# A minibinder against Trichlorobacter lovleyi RecF

The target was RecF, a DNA replication and repair protein from Trichlorobacter lovleyi. Its site combined a helix rich in lysine and arginine with a neighboring patch of strands, loops and short helical stretches.

Target sequence: MFLKQVWLEQYRNIQKACIQPARHLTVLYGRNGQGKTNFLESLYLLGNARPFRAAKVPDLISHGSRSAAVRGLVLAAGVESTIVLHVENSTRRVTIDDKAVHRAADLHGKLAVVVFSPDDTAMVKLGPETRRRYLDRSLYASDAAFLSDYHTYYRILKQRNALLKTNQQAGLDLWTEQLATAGIRLMQHRQHYTSRLNQLLQQKYQQIAGEQEKVSVVYQPDVICTAEENGTELLLNVFRNQHEQDLRYKSTGRGPHRDDLLFSIGDRPLKSFGSQGQQRSFVLALKMAELDHLQETFGEMPLLLLDDIASELDRERMTNLLSYVRQREVQVLITTTDVTPFLPVLQQDSKLFRVEEGRLTYEGNGTP

Starting minibinder, 77 residues: DDDDDDFESEDDAYDFIAENGYGKALELFIDDKEKELKKYLKKVYKKDPKKLKKVHRALNDLFGWFISFDELLEEIK

Structure prediction before any mutation:
């Protein structure tokens, strides 16, 4: 996939921009808070209709404006298309070639985007809900059918929890049965996808870290039942055995909404036994595995966004990463406060932009 | 019209739907039954117009539904 041109109007601190990213490497540099991450976020928004940072829809609009717009000219499968996203208050409006898109699911596969940001490494040390959110968002990016099973489970879960909160036992068993049926489908998606990521992970880690350390990602379900022929019955029995506790605590205590991922290095937990550099390399490798999986799904390489990558990696790992993405012919956009680590890898077809107070200024390819 | 009672999270949007009995709206949206969804939402509007605005916001927050509230009102009238 190739993002040929992007226009921004009133997006965060960016009043107006018209940028033609390089085919392979685009570097945006400047001081923190100048708009580098805001620009990358706008590109993610074109593909996903939601930001990669925690934000409400009105937060995307420039201060003092009523609306924002992001427009992208995308080449995919030899076809050019124009994606336009407008934001006004809490409403998003999306068109593709002037045809209205009513649902975010209908953007699926139009511009596939993988982002690595400083916040992504935090999931190694944070609670299970952060890793679960990563897994589910990554799954949705590659499998639109997952979204239906995800929301079906959570709809049923919240209905069951509402009955528990009001101590209404009439109908509770019916919701419990539906929860188990929907739960098994959700868990099967997570197990299958995590197994695929794990198959890809080792090679990506070696390429980025330059080391032979064994790494793995393993799905850790709260209820072990997906490998069994009677998995739905096993899950249902766990829910039923929790009936009295669930009534007491007024919520569903067990199930796939409690699932986790185990990240390992050297057959030990990454959280406790990986250095900060190893944790960063692991998460980057996981993102590169996701990139390859998305290519398998859509038949084309996604756009890669690397936010503040020089602060996350030493120079050797940075060189390994940039060599990897160049070899794969990935379109990459990088933000950095310091352009110096990137000067040796800039080519005649690269583009360098300075970012200052929401303005992006083209500075050539950075080569003599 | 802006409303300061925006949902703080997906969980809050789900909780609103479940606690107020709007699970049918989620079911119809998930199953892509747009005509049935709009017919259901017309009933929600007639009963409580403020609740319709929150149901619309919940569907947008959970799934991304790129129809404005005013456009929805025009289609269900």
């Amino acid at each position: 996939m190739f993002l040929k041109q992007v226009w921004l109007e009133q997006y965060r601190n960016i009043q107006k921009a018209c940028i033609q990213p390089a085919r392979h490497l685009t570097v945006l540099y400047g001081r923190n808070g100048q708009g580098k991450t805001n620009f990358l976020e706008s590109l993610y928004l074109l593909g996903n209709a939601r930001p990669f940072r925690a934000a409400k829809v009105p937060d995307l609009i420039s201060h003092g404006s009523r609306s924002a717009a992001v427009r992208g000219l995308v080449l995919a499968a030899g076809v050019e298309s124009t994606i336009v996203l407008h934001v006004e208050n809490s409403t998003r409006r999306v068109t593709i070639d002037d045809k209205a898109v009513h649902r975010a699911a209908d953007l699926h596969g139009k511009l596939a985007v993988v982002v690595f940001s400083p916040d992504d490494t935090a999931m190694v040390k944070l609670g299970p809900e952060t890793r679960r959110r990563y897994l589910d968002r990554s799954l949705y990016a590659s499998d639109a059918a997952f979204l239906s099973d995800y929301h079906t489970y959570y709809r049923i879960l919240k209905q069951r929890n509402a009955l528990l909160k009001t101590n209404q036992q009439a109908g509770l068993d019916l919701w419990t049965e539906q929860l188990a049926t929907a739960g098994i489908r959700l868990m099967q998606h997570r197990q299958h996808y995590t197994s695929r990521l794990n198959q890809l992970l080792q090679q990506k880690y070696q390429q980025i870290a330059g080391e032979q350390e064994k790494v793995s990602v393993v799905y850790q379900p709260d209820v072990i039942c997906t490998a069994e022929e009677n998995g739905t019955e096993l899950l249902l029995n766990v829910f039923r055995n929790q009936h009295e506790q669930d009534l007491r605590y007024k919520s569903t205590g067990r199930g796939p909404h409690r699932d986790d991922l185990l990240f390992s290095i050297g057959d030990r937990p990454l959280k406790s036994f990986g250095s900060q550099g190893q944790q960063r390399s692991f998460v980057l490798a996981l993102k590169m595995a996701e990139l390859d999986h998305l290519q398998e799904t859509f038949g084309e390489m996604p756009l890669l966004l690397l936010d503040d990558i020089a602060s996350e990696l030493d120079r050797e790992r940075m060189t390994n990463l940039l060599s990897y993405v160049r070899q794969r012919e990935v379109q990459v956009l990088i933000t950095t406060t310091d352009v110096t680590p990137f000067l040796p890898v800039l080519q005649q077809d690269s583009k360098l932009f300075r970012v200052e107070e929401g303005r992006l200024t083209y500075e050539g390819n950075g080569t003599p | 019209d802006d409303d300061d009672d925006d949902f703080e999270s997906e969980d809050d949007a789900y909780d609103f739907i479940a606690e107020n009995g709007y699970g049918k709206a989620l079911e119809l949206f998930i199953d892509d039954k747009e005509k049935e969804l709009k017919k259901y939402l017309k009933k929600v509007y007639k009963k409580d117009p403020k609740k319709l605005k929150k149901v619309h916001r919940a569907l947008n927050d959970l799934f991304g539904w790129f129809i404005s509230f005013d456009e929805l009102l025009e289609e269900i009238k």

Structures and binding outcomes alike were computed from models, with nothing measured. Each variant was built on the best design so far, called the reference, and compared with it.

## The basic helix and the central aromatic contact

The variant with leucine in place of binder Tyr14 and histidine in place of Phe29 came out about level in predicted affinity. Tyr14 had hydrogen-bonded to target His151 and lain against His151, Tyr154, Arg155 and Lys158, whereas leucine kept only Tyr154 and Lys158. Histidine only grazed target Arg103, which Phe29 had held through packing and a backbone hydrogen bond. New contacts elsewhere, with target Arg155 and Thr91, may have offset these losses. The starting design remained the reference.

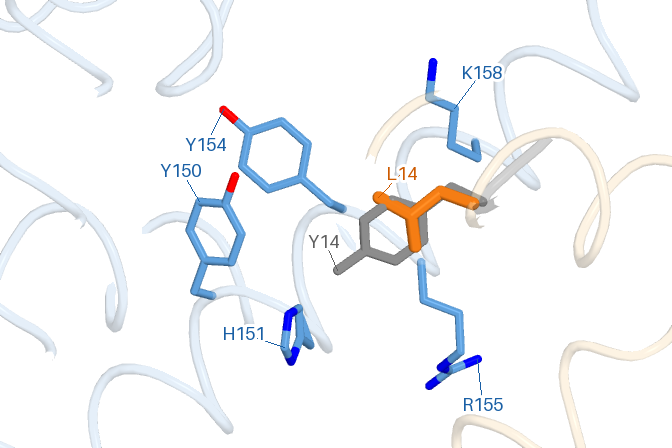
Leucine (orange) in place of binder Tyr14 (gray), with target Tyr150, His151, Tyr154, Arg155 and Lys158 in blue. Here and below, any dashes link polar atoms that lie close in one sampled model; the text goes by what most predictions agree on, which may be fewer bonds.

With leucine in place of binder Ala18 and tyrosine in place of Leu26, predicted affinity fell far below the reference. Position 18 still touched target Lys158, while the tyrosine kept target Arg155 and added packing and a hydrogen bond at His151. However, binder Tyr14 lost its hydrogen bond to that histidine, and binder Glu19 lost its salt bridge to target Lys165. The bulkier pair may have disturbed the fit along the target helix, though neither replacement could be blamed alone.

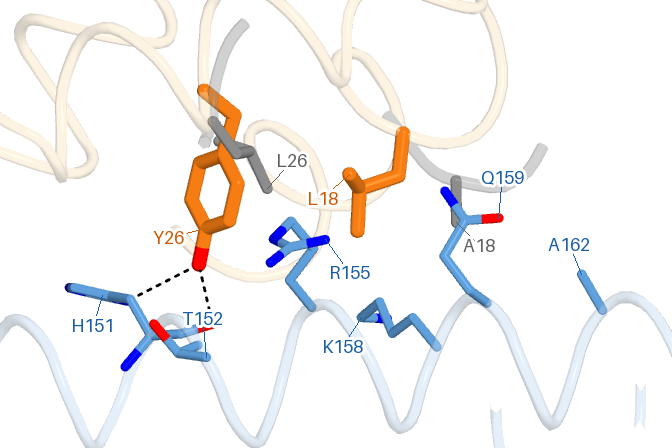
Leucine in place of binder Ala18 and tyrosine in place of Leu26, with target His151, Arg155, Lys158 and Gln159.

Threonine in place of binder Phe7, together with tyrosine in place of Phe66, weakened the predicted interaction. Phe7 had only brushed target Lys56, and threonine made no lasting contact. Phe66 had nestled among target Ala49, Arg92, Val94 and Val101 through Ala104. Tyrosine kept most of this but lost Val101, and binder Glu71 lost its salt bridge to target Arg93. A hydroxyl may suit this partly nonpolar pocket poorly, although the replacement at position 7 could also have contributed.

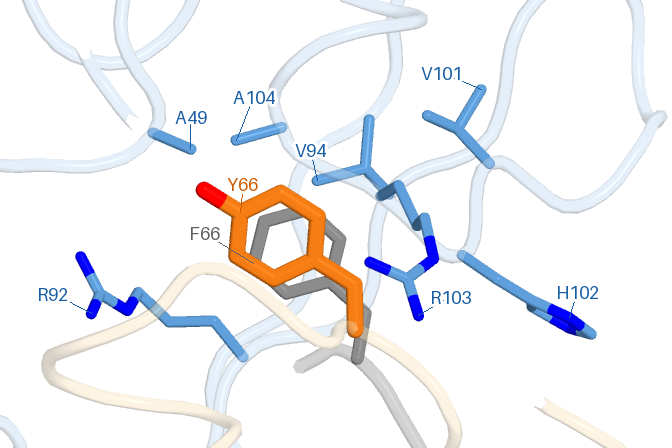
Tyrosine in place of binder Phe66, with target Ala49, Arg92, Val94 and Val101 through Ala104.

## Around target Arg103, His151 and Arg92

The variant with serine in place of binder Asp32 showed a loss of predicted affinity. This loop aspartate had rested against target Arg103 and formed a salt bridge with it. Short, neutral serine hardly reached the arginine, so the missing charge pair was the likely cause.

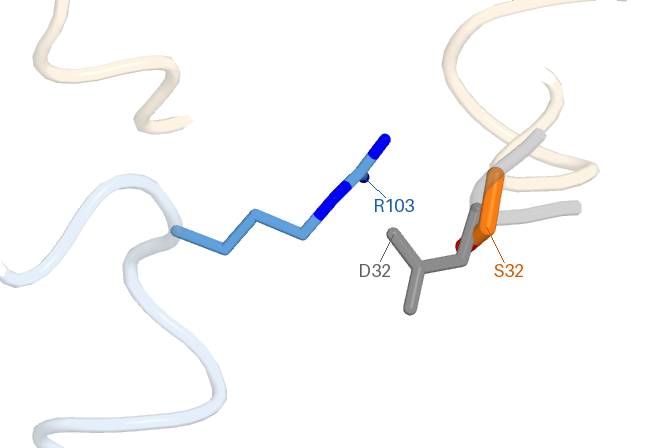
Serine in place of binder Asp32, with target Arg103.

With tryptophan in place of binder Phe63, predicted affinity diminished against the reference. Both rings, on the binder's fourth helix, lay against target His151, and tryptophan added a hydrogen bond to it. Hydrogen bonds around target Arg92 also rearranged. The contacts did not clearly explain the loss, a reminder that an added hydrogen bond need not improve a design.

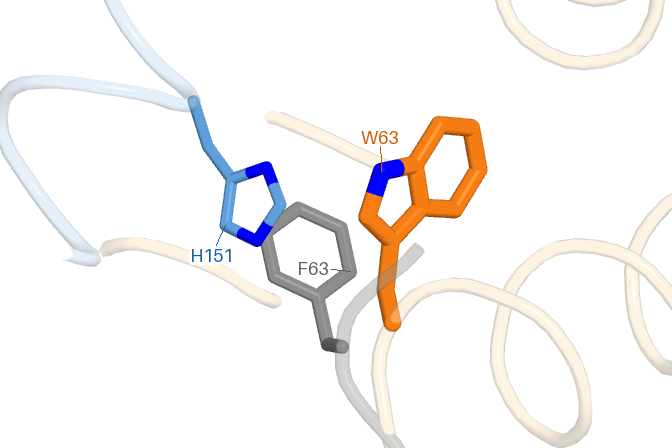
Tryptophan in place of binder Phe63, with target His151.

Tyrosine in place of binder Asn60 left the predicted interaction about as it was. Asparagine had hydrogen-bonded to target Arg92 and the backbone of Ser90. Tyrosine gave up Ser90, still bonded to Arg92, and laid its ring against Thr91 and Arg92. This looked like an even trade of polar contact for packing, and it was not kept.

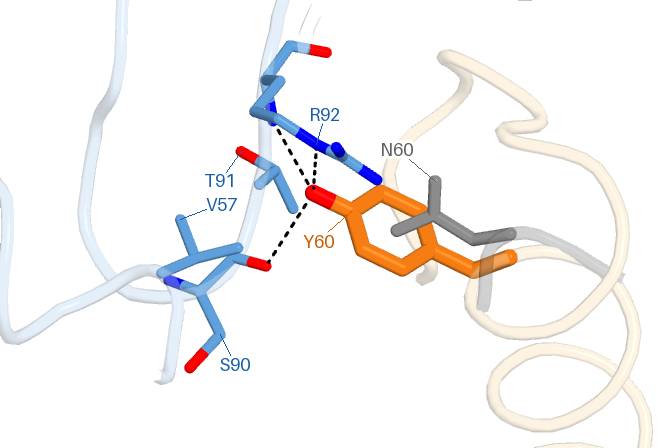
Tyrosine in place of binder Asn60, with target Val57, Ser90, Thr91 and Arg92.

The variant with glutamate in place of binder Asp32 lost predicted affinity. Glutamate preserved the charge and still touched target Arg103, but no longer formed the salt bridge. Binder Glu34 paired with the arginine instead, apparently without making up the difference. Alongside the serine result, this suggested that the position needed aspartate's particular reach as well as its charge.

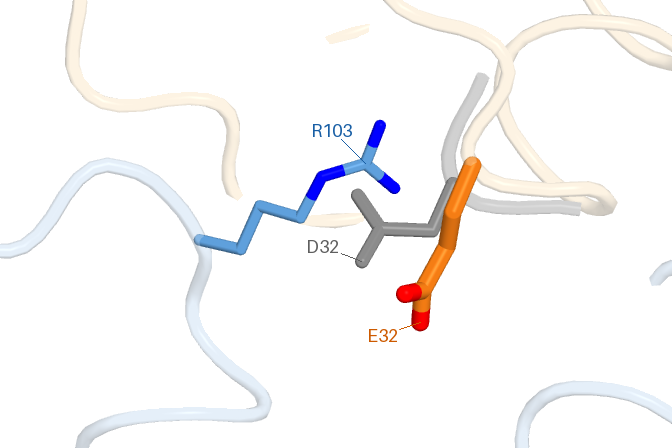
Glutamate in place of binder Asp32, with target Arg103.

With phenylalanine in place of binder Leu62, predicted affinity improved, and this variant became the reference. The leucine backbone had hydrogen-bonded to target His151, whereas phenylalanine only skimmed His151 and Arg92. Elsewhere, binder Glu27 settled against target Arg155, and binder Asn60 met target Thr91 and moved a hydrogen bond from the side chain of Arg92 to its backbone. The ring's own contacts did not explain the gain, which may have come from a change in how the binder's helices sat.

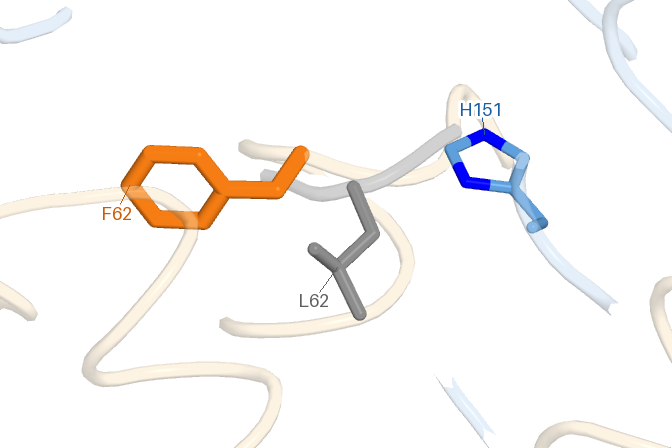
Phenylalanine in place of binder Leu62, with target His151.

Leucine in place of binder Ile30 weakened the predicted interaction relative to the new reference. Isoleucine, on the second helix, had leaned on target Ser148 and His151. Leucine kept His151 but exchanged the packing at Ser148 for a hydrogen bond from its own backbone. Since the two side chains are equal in size, the branching of isoleucine probably fitted better.

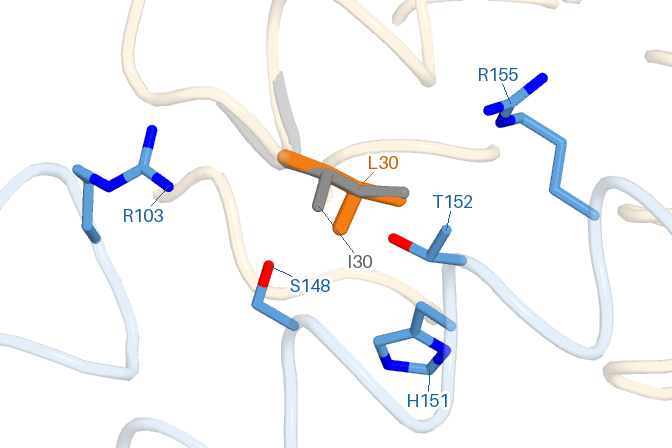
Leucine in place of binder Ile30, with target Arg103, Ser148, His151, Thr152 and Arg155.

## The surfaces beside target Arg92 and Arg103

The variant with tryptophan in place of binder Asp61 gained predicted affinity and became the reference, with Phe62 retained. Aspartate had offered only a backbone hydrogen bond to target Arg92. Tryptophan kept that bond and spread across target Pro51, Val57, Leu60 and Arg92. Covering this largely nonpolar patch was the likely benefit. Other contacts appeared too, including binder Phe66 against target Leu107 and a salt bridge from binder Glu10 to target Arg50.

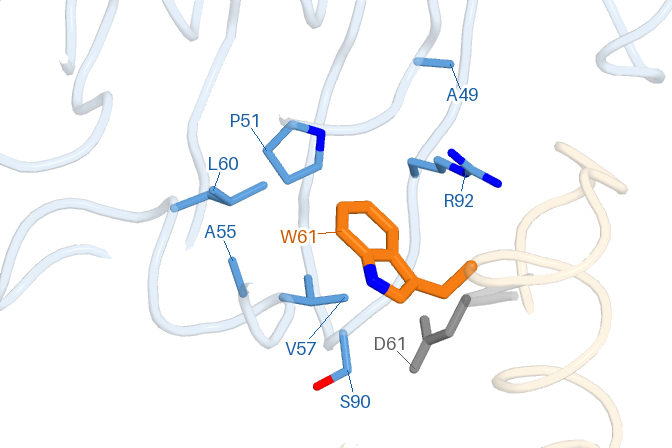
Tryptophan in place of binder Asp61, with target Pro51, Val57, Leu60 and Arg92.

With glycine in place of binder Asp6 and methionine in place of Asp32, predicted affinity dropped below the reference. Glycine lost the faint contacts Asp6 had made with target Pro58 and Ser90. Methionine lay along target Arg103 but could not form the salt bridge, and a new one between binder Glu71 and target Arg93 did not rescue the variant. This agreed with the earlier replacements at position 32, although the glycine may have shared responsibility.

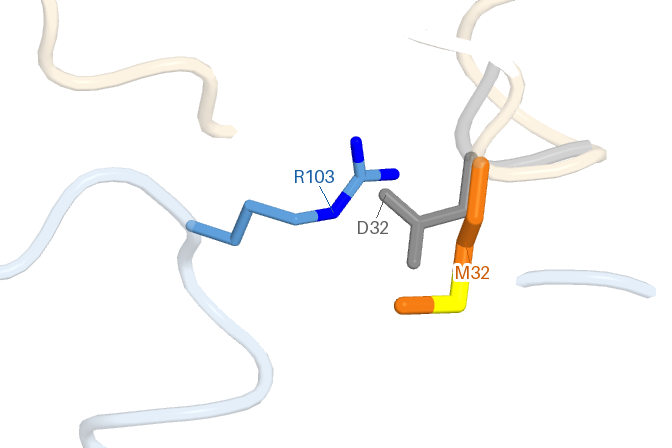
Methionine in place of binder Asp32, with target Arg103.

## Around target Arg155 and Gln159

Aspartate in place of binder Gly23, together with proline in place of Ser68, strengthened the predicted interaction, and both were carried into the reference. Glycine had scarcely met target Arg155. Aspartate fitted against Arg155 and Gln159, forming a salt bridge with the first and a hydrogen bond with the second. Proline touched target Arg93, as serine had, and binder Ile30 shifted from target Ser148 to Arg155. The contacts pointed toward the aspartate, but proline might also have helped by stiffening its loop.

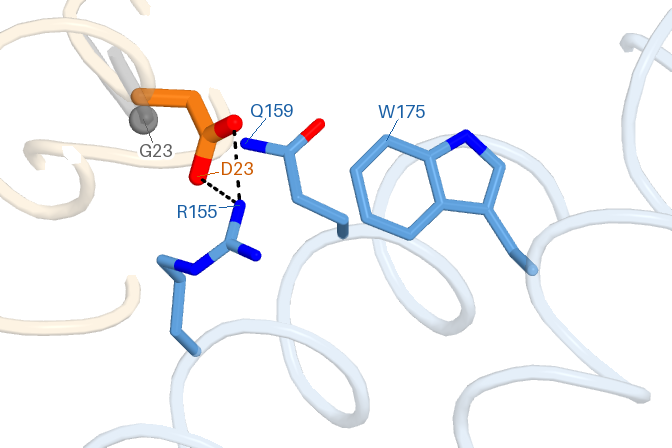
Aspartate in place of binder Gly23, with target Arg155, Gln159 and Trp175.

The variant with leucine in place of binder Asp23 showed a decline in predicted affinity. Leucine still touched target Arg155 and Gln159, but the salt bridge and hydrogen bond were gone, as was some packing by binder Asp15 and Ala18. Because Pro68 was unchanged, this supported a role for the aspartate's polar contacts beyond merely filling space.

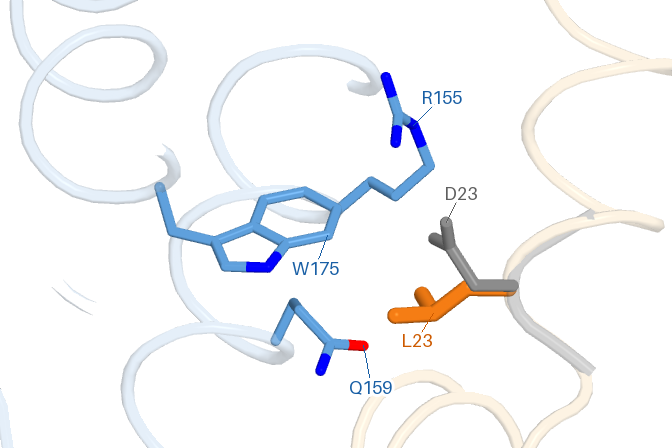
Leucine in place of binder Asp23, with target Arg155, Gln159 and Trp175.

## The whole interface

The best design carried Asp23, Trp61, Phe62 and Pro68. It was predicted to bind far better than the start, and its interface was modeled with confidence.

Final sequence: DDDDDDFESEDDAYDFIAENGYDKALELFIDDKEKELKKYLKKVYKKDPKKLKKVHRALNWFFGWFIPFDELLEEIK

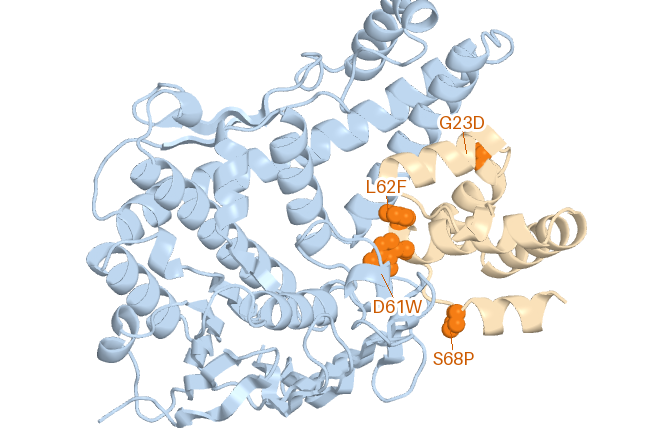
The final complex, with the target in pale blue, the binder in pale orange and side chains that differ from the start as orange spheres.

The predictions favored acidic side chains placed precisely against the target's basic ones. Binder Asp32 paired with target Arg103 and binder Asp23 with target Arg155, and aspartate was the best residue tried at each. Binder Glu8, Asp11, Asp15 and Glu19 also formed salt bridges with target lysines, though they were never varied.

They also favored aromatic residues on and just after the binder's fourth helix: tryptophan at 61 over the nonpolar patch, phenylalanine at 62 and 63, and probably phenylalanine at 66 in its pocket. Backbone hydrogen bonds from binder Gly64 and Phe66 tied that loop to the target. Isoleucine was preferred to leucine at binder position 30, while position 60 accepted asparagine or tyrosine.

The predictions argued against neutralizing either key aspartate, lengthening Asp32 or enlarging Phe63, and most strongly against adding bulk at binder positions 18 and 26 together.